A nanobody against a bacterial DnaA domain, one edit at a time

The target is the chromosomal replication initiator DnaA C-terminal domain-containing protein from Bacteroidota, and the binder is a nanobody. Residues are numbered sequentially along each chain.

Target: MESLNSQSKPERATISNYLTLQKNLDEVIGKIGLCRTIELVKSFIDNSSIGVNETEKFKLIATYIIAQTIRSFDLKEDDFYTSKIREYRDARMACFHLLKRYTDCSYAKIGEAFEQKKRNILYFCQKCDEMLSIPDFYPVFTSRYKRVEDQVLLFISKLP
Starting binder: QVQLQESGGGLVQAGGSLRLSCAASGNTSRILIMGWYRQAPGKEREFVASIIKVGYANYADSVKGRFTISRDNAKNTVYLQMNSLKPEDTAVYYCAVRKPKDGIGFDFDEYWGQGTQVTVSS

A model of the two together, with the target as the first chain:
Amino acid sequence: MESLNSQSKPERATISNYLTLQKNLDEVIGKIGLCRTIELVKSFIDNSSIGVNETEKFKLIATYIIAQTIRSFDLKEDDFYTSKIREYRDARMACFHLLKRYTDCSYAKIGEAFEQKKRNILYFCQKCDEMLSIPDFYPVFTSRYKRVEDQVLLFISKLP
Amino acid sequence: QVQLQESGGGLVQAGGSLRLSCAASGNTSRILIMGWYRQAPGKEREFVASIIKVGYANYADSVKGRFTISRDNAKNTVYLQMNSLKPEDTAVYYCAVRKPKDGIGFDFDEYWGQGTQVTVSS
């Protein structure tokens, strides 16, 4: 019940936050250049709902995971959702597993996004767990999965 | 059963723009993939662009940077904005959608529109 009369120090907190922001912007500029940094910021401004909406955050993460999985498994994008070839099935399995692991969404929610039944998503995630548990038997799959996972972790660490 | 109706085709001068639309009707639940393909005379049908429900879009290399695909999930409608058109883009453009069948795995039903002619003159 104590009404804390401590004044927040908005001037100090604001200055510290701006200094942190400036440091981070300088680092981004150093890595990708001023022009690309400006374009990145404009993109966030144009899509102001991205960092606030949980549905939009899921779509952003899902889109990134799909793109990185296609790249790591060296697949044709048009065939990613429909091909029955083992590499494509393994890639989709990795995609669903990474979504489950890193979005905190239910199997049902992931299923809705890909128009798959909850039990299909569960099946693929369990199969992925089995393969990752014996990496000596699935070295190519494990390597590709880990490559995507590393990129996903980096991407998510940069989200607000 | 899904029915697809394309619109927006026509004749346009090189460098011009067109916007194609494709509205899906009938049993439109669970449409995952919507896309555009094209077929020029004497050639096989080729992929142009596709987009899935969550918004991930994919493009053929020949159209990247010039074409933009989008979809309205509430209207089950897919759009193709075609800019900087070239005579090589002349073709019949087909809308296609894919919905998963029930069951384990990724079996899909595939539905096609009748096509709309796009002609790009020099």

Everything said here about structure or binding comes from computation; nothing has been measured in a laboratory.

Problem: Take the starting nanobody as the parent sequence. Does G105D, in CDR3, leave binding intact?

Solution: Yes, and G105D is predicted to improve it. G105 has almost no contact with the target, only brushing Q116 and N120. D105 forms salt bridges with the target's K117 and R119. A negative side chain facing two positive ones is a likely reason for the gain, though nearby CDR3 contacts also shift. G105D joins the parent sequence.

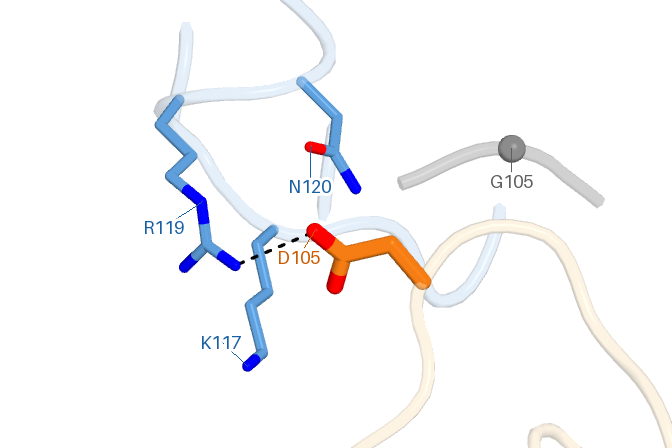
G105D, with the old side chain in gray, the new one in orange and the target's K117, R119 and N120 in blue. In every panel, a dashed line is a polar contact in that particular model; the text follows the consensus of the predictions, so the two can differ.

Problem: F108 sits near the end of CDR3. Does F108G give this binder better affinity for the target than the parent sequence has?

Solution: No, F108G is predicted to have much poorer affinity. The phenylalanine rests against the target's T82, while glycine, with no side chain, has no lasting contact there. The binder's R98 and D105 also lose their salt bridges to D78 and K117. Losing the aromatic ring probably leaves this part of CDR3 poorly anchored. The parent sequence stays as it was.

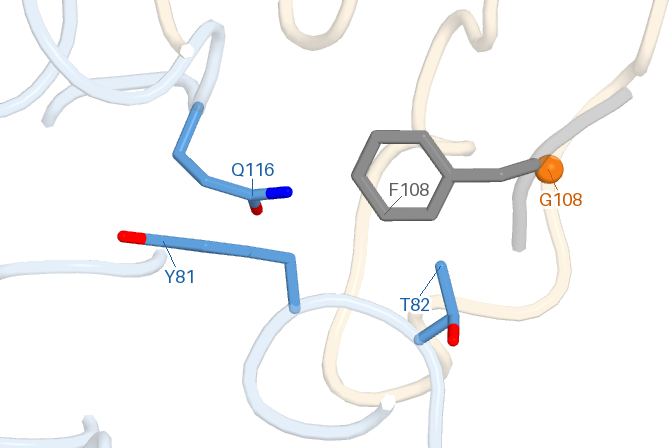
F108G beside the target's Y81, T82 and Q116.

Problem: What's the binding outcome of Y56K, in CDR2?

Solution: A large predicted improvement for Y56K. Y56 packs against the target's T63, I66, A67 and E77, and hydrogen-bonds to E77. K56 keeps all of that packing and replaces the hydrogen bond with a salt bridge to E77. The lysine's positive charge opposite a glutamate plausibly accounts for the gain. Y56K is carried forward.

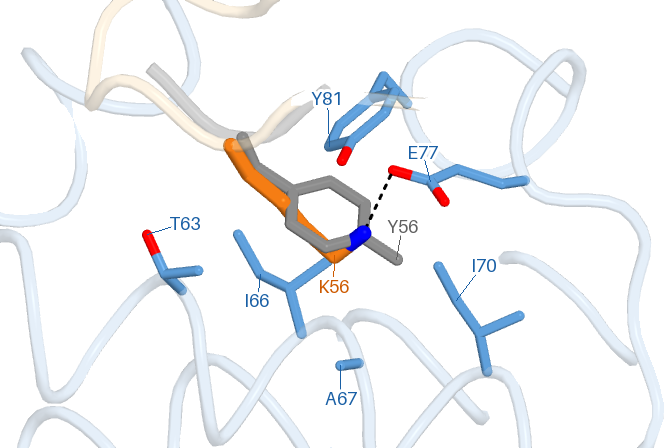
Y56K among the target's T63, I66, A67, I70, E77 and Y81.

Problem: Position 108 comes up again, this time keeping a greasy side chain. What verdict would you give F108I for binding the target?

Solution: Unfavourable; F108I is predicted to bind far worse. In the parent sequence, F108 lies against the target's T82. The model can't settle on a reliable placement for the isoleucine variant, so there are no new contacts to compare. Isoleucine is nonpolar but has no aromatic ring, which suggests that greasiness alone isn't enough here. The parent sequence is unchanged.

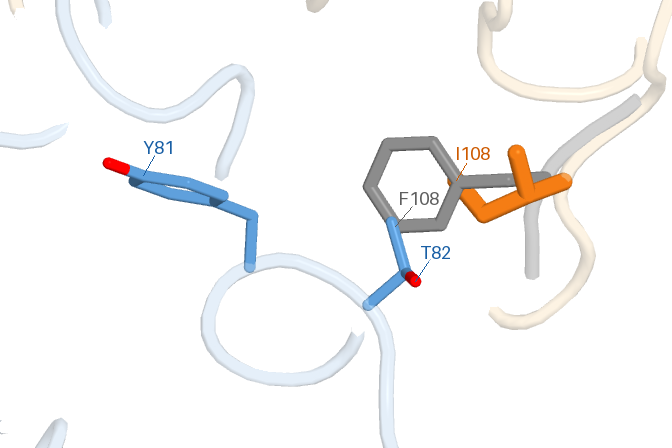
F108I, laid onto the earlier pose, near the target's Y81 and T82.

Problem: Does V54R, in CDR2, leave binding intact?

Solution: No, V54R is predicted to impair binding severely. V54 is a small, nonpolar residue packed against the target's A113. With arginine there, no trustworthy pose emerges. A long, charged side chain is probably a poor match for a spot where valine meets alanine. V54 stays.

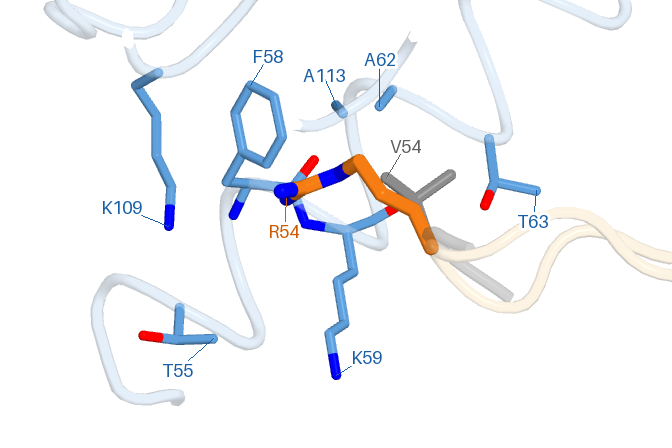
V54R, laid onto the earlier pose, with the target's T55, F58, K59, A62, T63, K109 and A113.

Problem: In CDR1, does L32D give this binder better affinity for the target than the parent sequence has?

Solution: No, L32D is expected to have far poorer affinity. L32 packs on the target's F114 and E115. The aspartate variant isn't placed with any certainty, so its own contacts can't be read. The likely trouble is that a charged group replaces a greasy one beside F114. The edit is dropped.

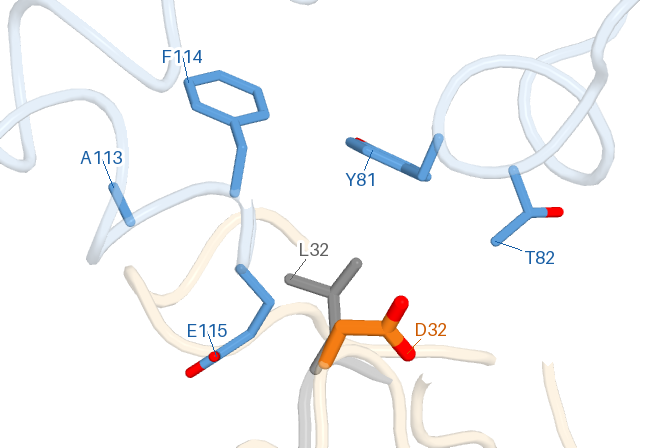
L32D, laid onto the earlier pose, near the target's Y81, T82, A113, F114 and E115.

Problem: The parent sequence now has lysine at position 56. What's the binding outcome of K56F?

Solution: A large predicted reduction for K56F. The phenylalanine still packs on the target's T63, I66 and A67, and it adds I70. What disappears is K56's contact with E77, salt bridge included. The extra greasy contact apparently doesn't make up for losing that charge pairing. K56 remains.

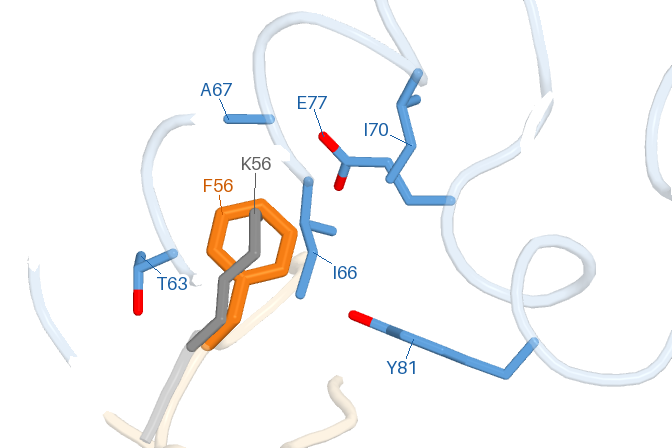
K56F among the target's T63, I66, A67, I70, E77 and Y81.

Problem: What verdict would you give R98H, in CDR3, for binding the target?

Solution: Unfavourable; R98H is predicted to weaken binding greatly. R98 does a lot in the parent sequence: it forms a salt bridge with the target's D78, hydrogen-bonds to that residue's backbone, and hydrogen-bonds to T82. Histidine's position is too uncertain to show what replaces these. It is shorter than arginine and less reliably charged, so it may not be able to do the same work. R98 is kept.

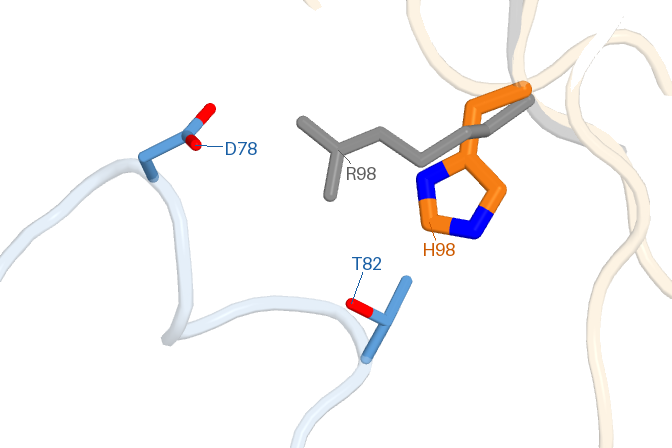
R98H, laid onto the earlier pose, near the target's D78 and T82.

Problem: This round makes two edits together, one in CDR1 and one in CDR3. Does L32R/R98Y leave binding intact?

Solution: No, L32R/R98Y is predicted to impair binding badly. The pair puts L32's packing on the target's F114 and E115 at risk, along with R98's polar contacts to D78 and T82. The model offers no dependable pose, and neither edit is tested alone, so the damage can't be divided between them. Both are left out.

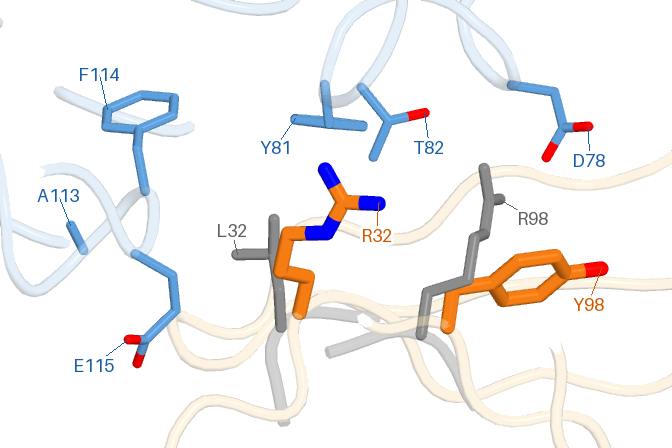
L32R/R98Y, laid onto the earlier pose, with the target's D78, Y81, T82, A113, F114 and E115.

Problem: Does L32E give this binder better affinity for the target than the parent sequence has?

Solution: No, L32E is predicted to have much poorer affinity. As with aspartate, a negative side chain takes the place of the leucine that packs on the target's F114 and E115, and the resulting pose can't be relied on. Putting a negative charge close to E115 probably doesn't help. L32 stays in the parent sequence.

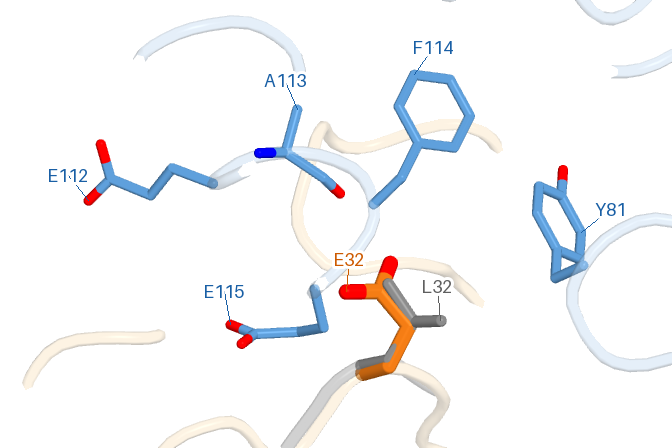
L32E, laid onto the earlier pose, near the target's Y81, E112, A113, F114 and E115.

Problem: What's the binding outcome of I52F, in CDR2?

Solution: A large predicted reduction for I52F. I52 packs against the target's Y81. Phenylalanine is also nonpolar, and might be expected to suit a tyrosine neighbour, yet the model finds no convincing placement. The ring's extra bulk may be the problem, but the contacts don't show it. I52 is retained.

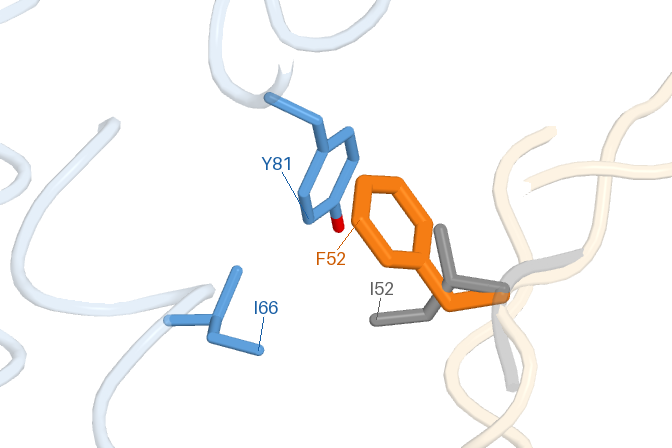
I52F, laid onto the earlier pose, near the target's I66 and Y81.

Problem: What verdict would you give F106K, in CDR3, for binding the target?

Solution: Unfavourable; F106K is predicted to bind far worse. F106 packs on the target's Q116. In the variant the whole binder sits differently, and K106 only grazes Q151 and L154. Swapping a large aromatic side chain for a charged one probably removes an important anchor. The parent sequence is unchanged.

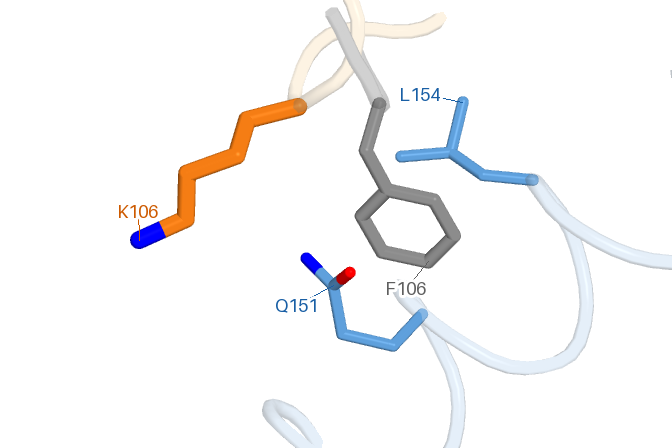
F106K in its new pose, near the target's Q151 and L154.

Problem: Two CDR2 edits arrive together. Does V54I/A57T leave binding intact?

Solution: Yes, and V54I/A57T is predicted to improve it. I54 keeps V54's packing on the target's A113 and adds A62. T57, like A57, makes only slight contact with E77. The slightly larger greasy side chain at 54 is a plausible contributor, but the edits aren't separated, so neither can claim the gain. Both enter the parent sequence.

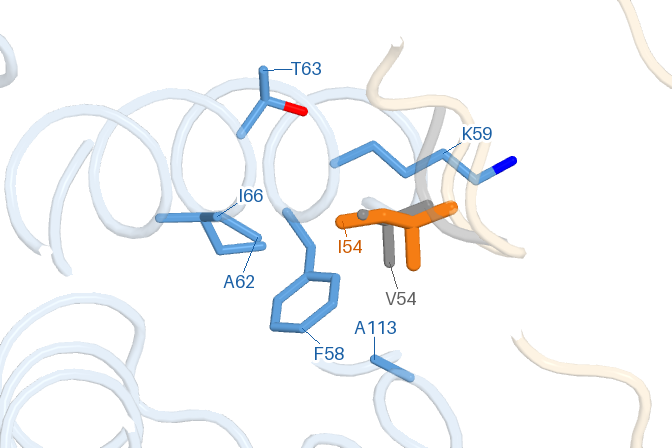
V54I, from this paired round, among the target's F58, K59, A62, T63, I66 and A113.

Problem: Does P100K, in CDR3, give this binder better affinity for the target than the parent sequence has?

Solution: No, P100K is predicted to have poorer affinity, though the drop is less severe than many here. K100 still packs on the target's E115, as P100 does, and the binder's I104 gains contacts. However, R30 loses its salt bridge with E115. Two positive side chains near one glutamate may get in each other's way. P100 stays.

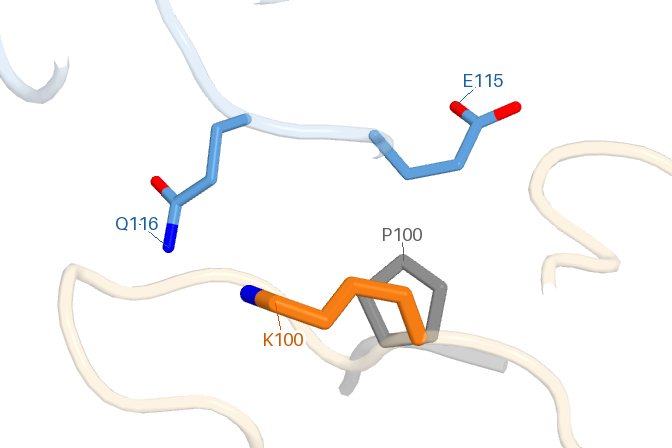
P100K near the target's E115 and Q116.

Problem: What's the binding outcome of F106H?

Solution: A large predicted reduction for F106H. In the current parent sequence, F106 packs on the target's N120 and F124. Histidine keeps an aromatic ring but is smaller and more polar, and its pose is unresolved. That suggests an aromatic ring needs to be large and greasy to work here. The edit is rejected.

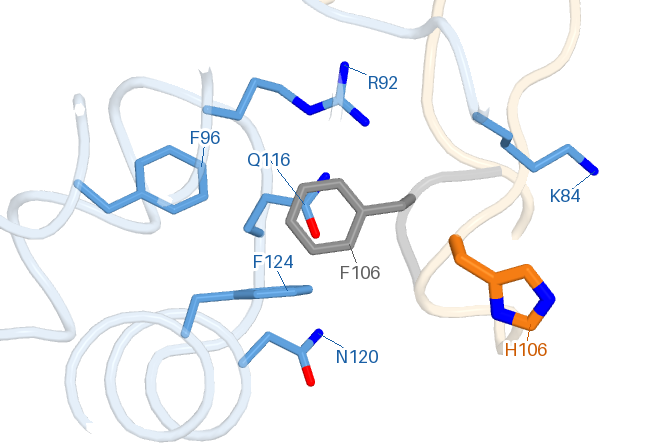
F106H, laid onto the earlier pose, with the target's K84, R92, F96, Q116, N120 and F124.

The overall best is therefore the starting nanobody with G105D, Y56K and V54I/A57T, and it is predicted to bind far better than the start.

Final binder: QVQLQESGGGLVQAGGSLRLSCAASGNTSRILIMGWYRQAPGKEREFVASIIKIGKTNYADSVKGRFTISRDNAKNTVYLQMNSLKPEDTAVYYCAVRKPKDGIDFDFDEYWGQGTQVTVSS

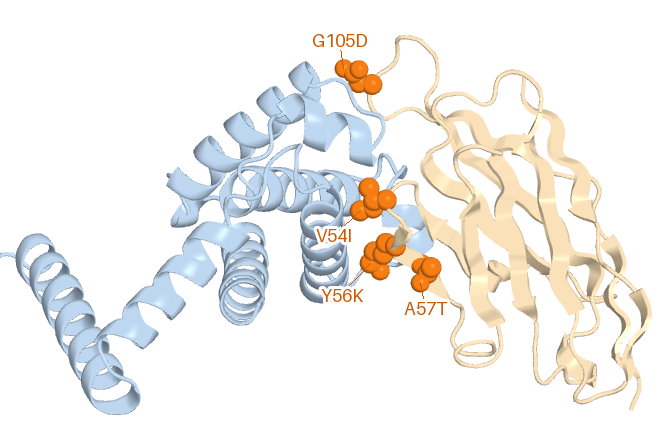
The whole final complex, with the target in pale blue, the binder in pale orange and the side chains that differ from the start as orange spheres.

What does this target want from a binder? The predictions favor charge pairing at its acidic residues: lysine at 56 for E77, and arginine at 98 for D78. Tyrosine and phenylalanine at 56 both rank well below lysine, and histidine at 98 fares badly. They also favor greasy side chains of the right shape: leucine at 32 against F114, isoleucine at 52 against Y81, and phenylalanine at 106 and 108. At 54, keep a modest nonpolar residue near A62 and A113; isoleucine looks good, though it was only tried alongside A57T. Aspartate at 105 helps, perhaps through nearby positive charges, although in the final model it packs on N120 instead. Proline at 100 is preferred to lysine. Avoid charge at 32, arginine at 54, extra bulk at 52, and anything that takes the large greasy rings from 106 and 108.